Reshaping a minibinder against a P-II nitrogen regulatory protein

The target was a P-II family nitrogen regulatory protein from Gammaproteobacteria: MTLQPAYRVSVQVPPEHLQAVQEGICAVEPLRGGHYDRVMWIDAVGEEQFRPLPGAHPGYGRIGELAKVPSVRLVFVLPRDPERLARVIEAGIRPHHPWEVPAIFVDECWIWAPPS

The starting design was a 93-residue minibinder: RRLTARSYRISPDKYSAFFGEGGAALVFRGNRLRAYRLGELHEYPSDESVETQLRRFLRAFLADPRSGLSDAEKEQVADAAFAALREFRRAQQ

This is the structural model for those sequences.
């Protein structure tokens, strides 16, 4: 067991689309941690807030109006591989997320895991 | 073994279906199919029907030795894929 370089990825997902996004990620990425796969962390339901500005093409809400919607933070970890990260975002998350521009956050980190 | 299939309505015009352990994903949107397999995106001519696009995908997918599927599992994938297409079309009415 050592510290392994990784990406920590979080994505905000409407609760009714959580399973579709999870299945989409797992279709392209095993998310293996030792003797486990499909490893994810799912936070309690919260809210995501935004106000669309002129020029936006919102999938939800209207231009100039503040919106608050139920949202779940879905978290998982990848090896520090930019091509793998890009594939997970473009093939795993975005096709199965209801919004064209999902809120996706990526942090460089180290995880306590077996050597790769 | 038995493959599981799940499907989800993503938006009024977009429907996803997923098959098996780390298997194929299909996204139906309007008259287009996008298929994801082993991290690869497969797209088809938009002037063909979604059914024709699906038949092209299934022919290539099920013939691919990398799938590791038995004949029974291949039949399950095909049946589930066409069931998903029917559900996509029904919900558009």
């Amino acid at each position: 067991m050592t510290l392994q370089p990784a990406y920590r990825v979080s994505v905000q997902v409407p609760p009714e689309h959580l399973q579709a996004v999870q299945e989409g990620i797992c279709a392209v990425e095993p998310l293996r941690g030792g003797h486990y796969d499909r490893v994810m962390w799912i936070d309690a339901v919260g809210e995501e807030q935004f106000r669309p500005l002129p020029g936006a093409h919102p999938g939800y809400g209207r231009i100039g109006e503040l919106a608050k919607v139920p949202s779940v933070r879905l978290v998982f970890v990848l090896p520090r591989d930019p091509e793998r990260l890009a594939r997970v975002i473009e093939a795993g998350i975005r096709p199965h997320h209801p919004w064209e521009v999902p809120a996706i956050f990526v942090d460089e980190c180290w995880i306590w895991a077996p050597p790769s | 073994r038995r493959l599981t299939a799940r499907s989800y309505r993503i938006s009024p015009d977009k429907y996803s279906a997923f098959f098996g352990e780390g298997g194929a994903a299909l996204v139906f949107r309007g008259n287009r199919l996008r298929a994801y397999r082993l991290g690869e995106l497969h797209e088809y001519p938009s002037d063909e029907s979604v059914e024709t696009q699906l038949r092209r995908f299934l022919r290539a997918f099920l013939a691919d030795p990398r799938s590791g599927l038995s004949d029974a599992e291949k039949e399950q994938v095909a049946d589930a894929a066409f069931a998903a297409l029917r559900e996509f079309r029904r919900a558009q009415q």

The site on the target was mostly helical, running from H17 to V28 and from R87 to H96, with loop residues including H97, P98 and E100 alongside. The binder faced it with four strands. Nothing was measured at the bench, and every structure and outcome here is a computed prediction. Each candidate was built from the running best and compared with it, and all replacements were in the binder.

The first candidate was Y8->F + S16->D + Y36->W. Y8 had rested on target Q19, A20 and E23, S16 had hydrogen-bonded to target H96, and Y36 had covered target A91 and P95. The combination was expected to hurt badly. No reliable pose emerged, and the blame could not be divided among the replacements.

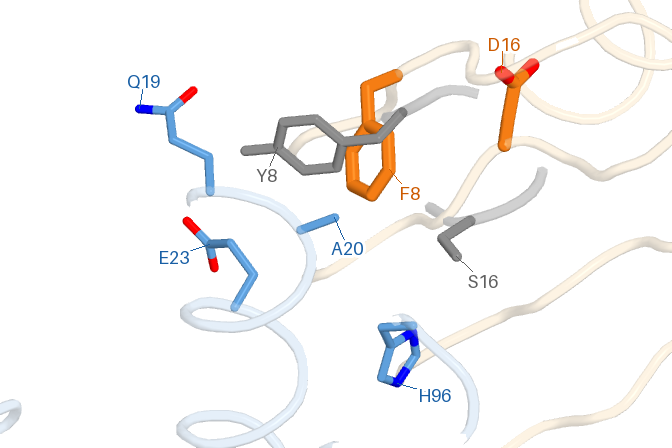
Y8->F and S16->D on the earlier pose near target Q19, A20, E23 and H96, with old side chains gray, new ones orange and target residues blue. Dashes in these pictures mark polar contacts in a single prediction; only those that persist from model to model count as bonds in the text.

R6->H changed a first-strand arginine that grazed target Q19 and E23. This was expected to hurt a great deal, and the binder's placement became uncertain. Histidine is shorter and mostly neutral, so it may have lost a long-range attraction to the acidic E23.

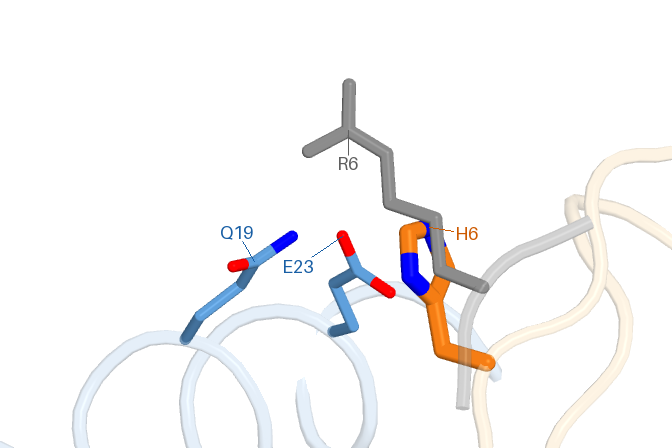
R6->H beside target Q19 and E23.

G22->M added a side chain to a loop glycine that only brushed target R38. It was expected to help greatly and became the running best. M22 made no lasting contact with the target, so the interface did not explain the gain.

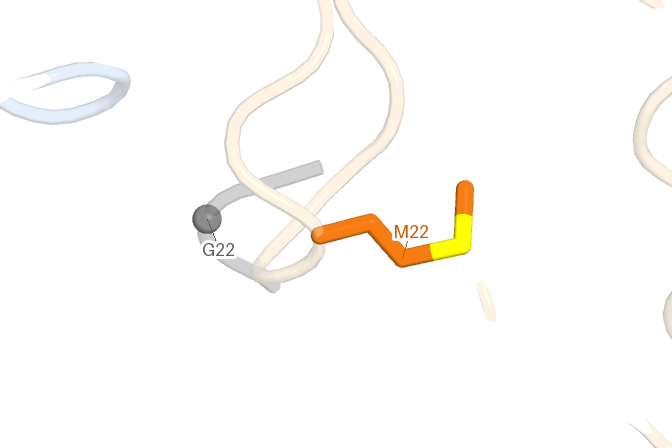
G22->M on the new pose, with no target residue close enough to draw.

G39->Q altered another loop glycine, in light contact with target V28, R87 and A91. The change was expected to hurt severely, even though Q39 settled against V28. Perhaps this loop needed glycine's small size or its unusual backbone freedom.

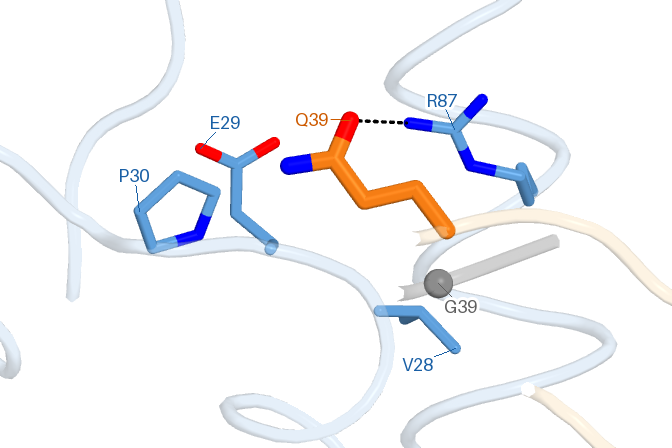
G39->Q on the new pose near target V28, E29, P30 and R87.

R29->D reversed the charge of a third-strand residue that formed a salt bridge with target E100. That was expected to hurt. D29 had no stable partner on the target, as might be anticipated for a short acid replacing a long base opposite a glutamate.

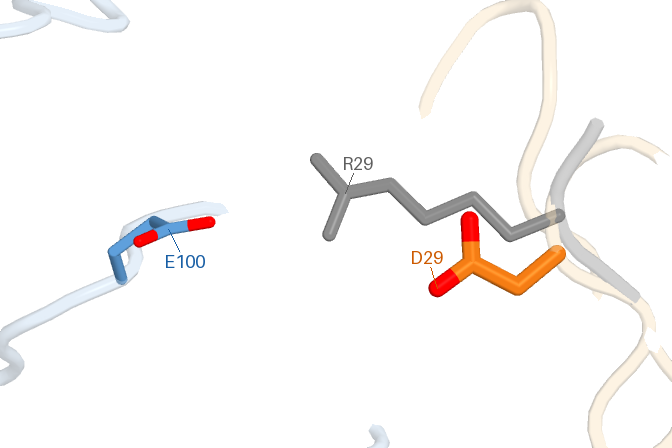
R29->D with target E100.

R29->Y put an aromatic ring in place of the same bridging arginine. It was expected to hurt heavily, and the complex could not be modelled with confidence. Both substitutes lacked a positive charge, suggesting that the pairing with target E100 mattered, though the contacts did not show why tyrosine fared worse.

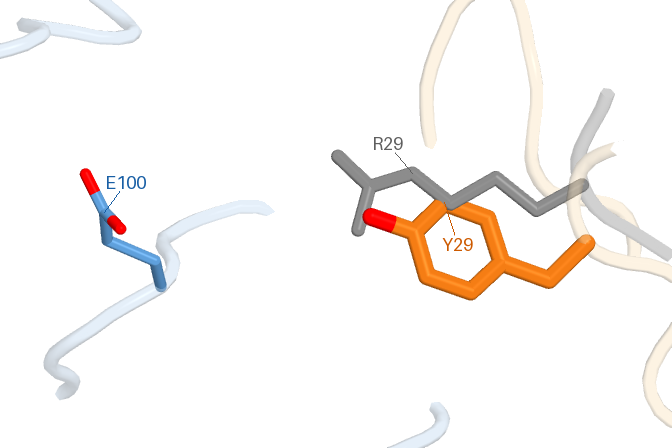
R29->Y with target E100.

Next came Y8->T + I10->S + F18->R. Y8 lay along the target's Q19 to E23 stretch, I10 against target H96 and H97, and F18 across target E23, G24 and H96. Together they were expected to hurt sharply, with no dependable pose. Trading so much nonpolar surface for polar groups probably undid the central packing.

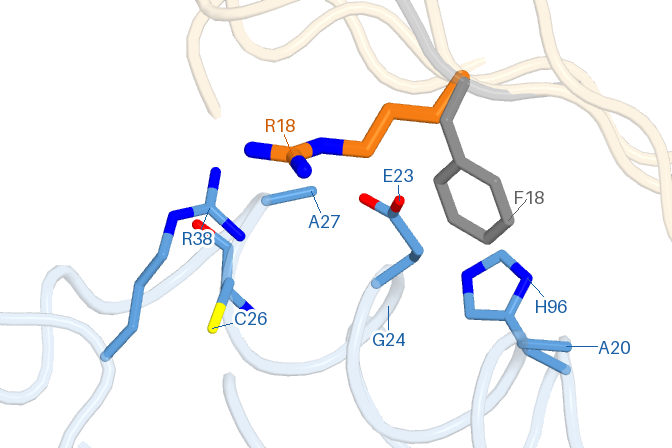
F18->R on the earlier pose near target E23, G24, A27 and H96.

In K14->V + L38->F + G39->A, the old lysine had hydrogen-bonded to the backbone of target P95, while L38 skimmed target R87 and G39 sat near target V28, R87 and A91. This set was expected to hurt considerably and gave no convincing complex. Valine's side chain cannot donate a hydrogen bond, but added bulk in the loop could also have been responsible.

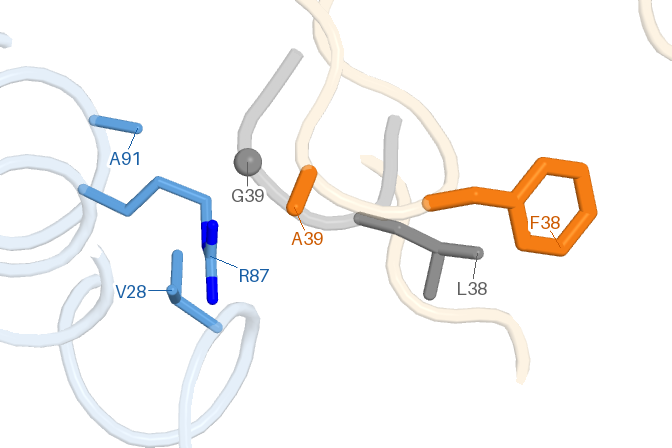
G39->A and L38->F on the earlier pose near target V28, R87 and A91.

Y8->F alone removed just the hydroxyl from the ring lying on target Q19, A20 and E23. Even this was expected to hurt badly. F8 kept the same neighbors, so packing did not account for the loss. The hydroxyl may have suited the polar surroundings of Q19 and E23.

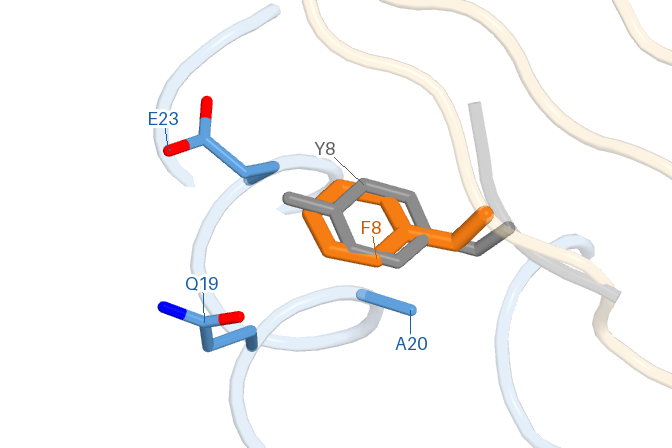
Y8->F against target Q19, A20 and E23.

Y8->F + I10->G + E21->G paired that replacement with glycines at I10, which leaned on target H96 and H97, and at E21, a loop residue without a regular target partner. The trio was expected to hurt greatly, and no clear pose was found. Y8->F had been costly by itself, so the glycines' share was unknown.

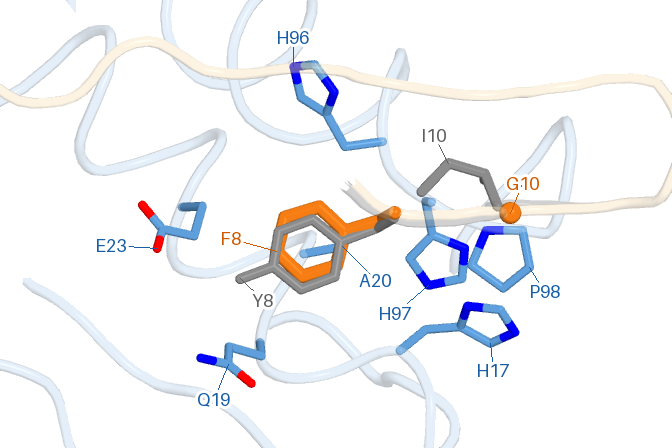
Y8->F and I10->G on the earlier pose near target Q19, A20, E23, H96 and H97.

K14->R + G23->P changed the lysine bonded to the backbone of target P95 and a loop glycine that grazed target A27. The pair was expected to help and became the running best, keeping M22. R14 hydrogen-bonded to the backbone of both P95 and H97 on the target, P23 still only grazed A27, and binder Y8 gained a hydrogen bond to target E23. Arginine's broad tip can span neighboring carbonyls and proline can stiffen a loop, so either might have contributed.

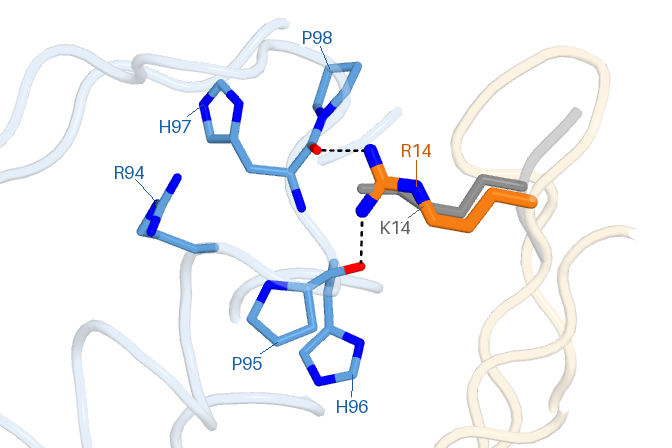
K14->R beside target R94 through P98.

A25->S + G39->Q combined a third-strand alanine at the edge of target H96 with the glycine near target V28, R87 and A91. They were expected to hurt. S25 lightly met target A27 and H96, Q39 only brushed target R87, and binder Y36 moved off target P95 toward V28 and R87. Given its earlier showing alone, the glutamine was the likelier cause.

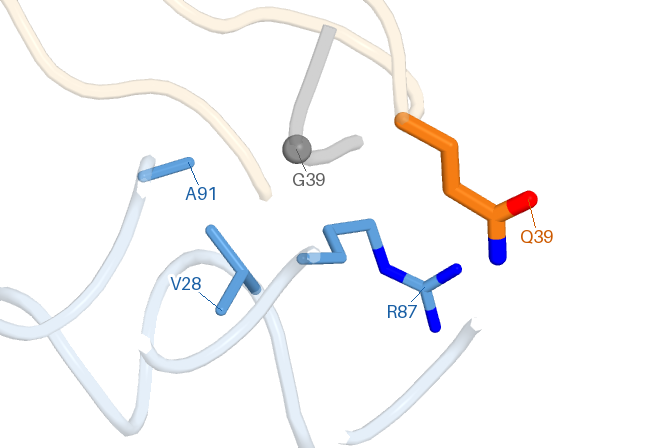
G39->Q near target V28, R87 and A91.

For R9->H + V27->K + Y36->M, the old R9 had just reached target H17, V27 had skirted target P95 and H96, and Y36 had rested on target A91 and P95. This candidate was expected to hurt severely and could not be placed reliably. A charge beside the target's proline and the loss of an aromatic ring were both plausible causes.

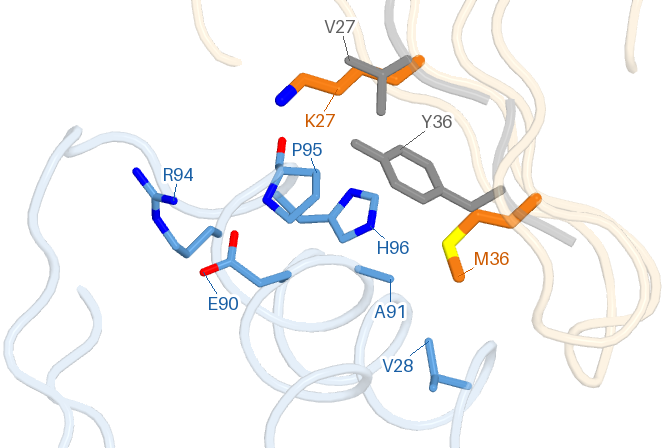
Y36->M and V27->K on the earlier pose near target A91, P95 and H96.

R6->N + Y8->T changed both partners of target E23. By now R6 formed a salt bridge with it, while Y8 hydrogen-bonded to it and covered target Q19 and A20. The changes were expected to hurt heavily, leaving the pose unresolved. The shorter, neutral side chains probably could not maintain that hold on the glutamate.

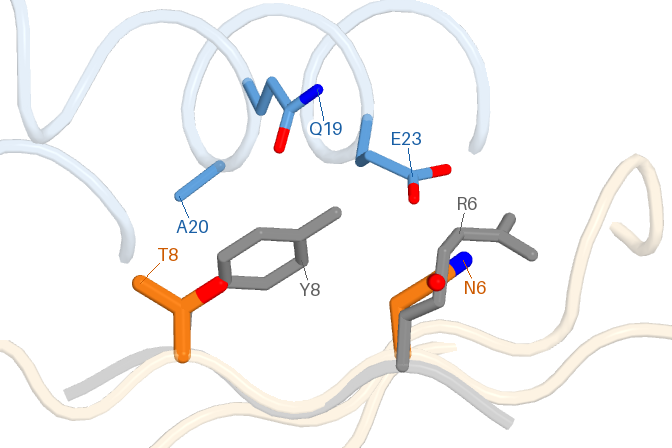
Y8->T and R6->N on the earlier pose near target Q19, A20 and E23.

I10->V + R14->I trimmed the isoleucine against target H96 and H97 and removed the arginine bonded to the backbone of target P95 and H97. These were expected to hurt a great deal, and no trustworthy pose remained. Isoleucine offers carbonyls no side-chain donor, although the smaller V10 may also have loosened the packing.

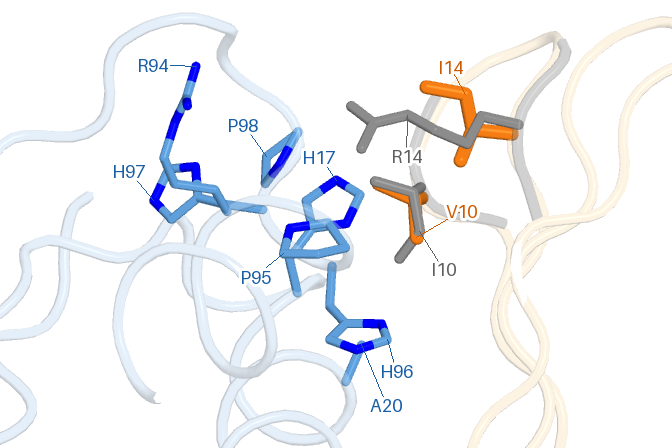
I10->V and R14->I near target P95, H96, H97 and P98.

V27->Y + L33->F enlarged the valine bordering target P95 and H96 and a fourth-strand leucine with no consistent target contact. Here the replacements were expected to hurt badly. The binder found no definite position, possibly because the rings crowded the interface or its own fold.

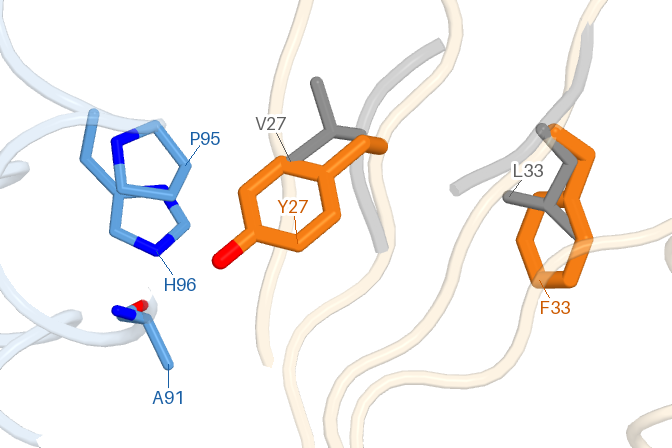
V27->Y and L33->F on the earlier pose near target A91, P95 and H96.

R9->S + R14->V + V27->T altered a light contact with target H17, the hydrogen bonds to the target backbone at P95 and H97, and the valine beside target P95 and H96, respectively. All together were expected to hurt sharply, without a credible pose. Every candidate with a nonpolar residue at position 14 had fared this way, though always alongside other replacements.

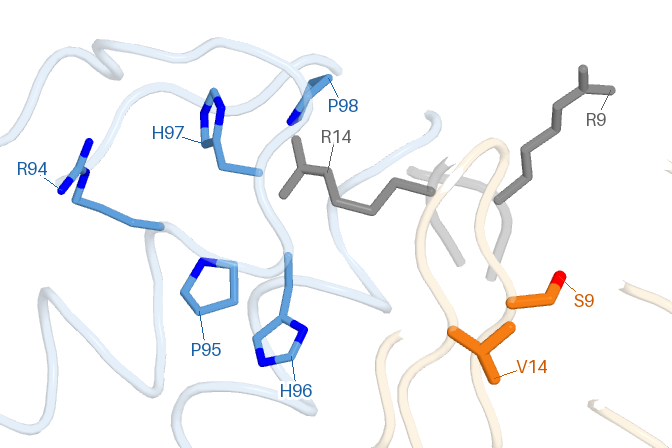
R14->V and R9->S on the earlier pose near target R94 through P98.

R9->K + V27->I + R37->Y revisited the residues grazing target H17 and target P95 and H96, adding a fourth-strand arginine with no steady partner. The combination was expected to help and became the running best. I27 now nestled against P95 and H96, while K9 still only brushed H17 and Y37 made no lasting contact. Isoleucine's extra carbon may have filled a small gap, but it was never tested alone. Binder Y36 again shifted from target P95 toward V28 and R87, a move that had also accompanied a loss.

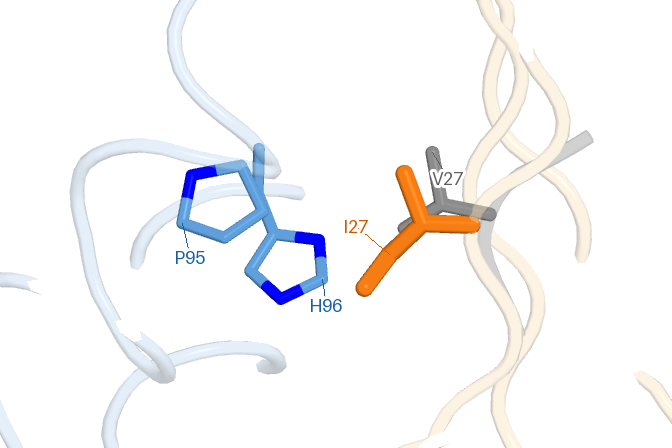
V27->I against target P95 and H96.

That candidate was the best overall, carrying R9->K + R14 from K14->R + G22->M + G23->P + V27->I + R37->Y. Its predicted interface was confident, and the accumulated replacements were expected to help greatly relative to the start.

The final sequence was: RRLTARSYKISPDRYSAFFGEMPAALIFRGNRLRAYYLGELHEYPSDESVETQLRRFLRAFLADPRSGLSDAEKEQVADAAFAALREFRRAQQ

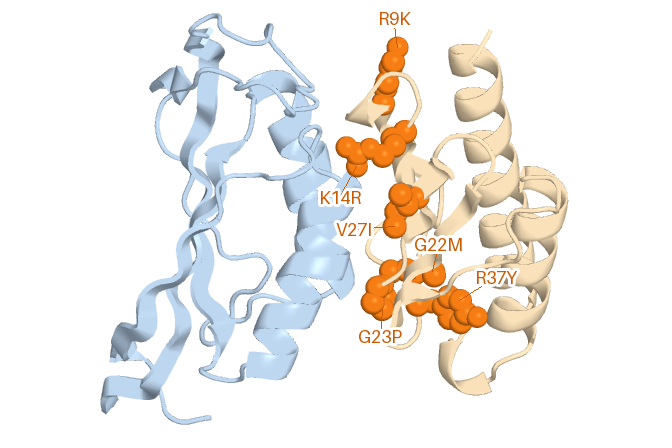
The final complex, with the target pale blue, the binder pale orange and side chains that differ from the start as orange spheres.

The predictions favored long, positive binder side chains at the polar margins: R6 for target E23, R29 for target E100, and R14 for the target backbone at P95, H97 and P98. They favored tyrosine at position 8, with its ring on target Q19, A20 and E23 and its hydroxyl available to E23. Around target H96, the best design placed nonpolar I10, F18 and I27 and a small hydrogen-bonding S16, while Y36 covered target V28, R87 and A91. Support for those five was less direct, because they were only changed in combinations.

Away from the main contacts, the predictions favored methionine over glycine at binder position 22, for reasons that remained unclear. They argued against removing the positive charge at 6 or 29, dropping the hydroxyl at 8, or putting glutamine in place of G39. More tentatively, they disfavored nonpolar residues at 14 and polar or much bulkier ones at 27.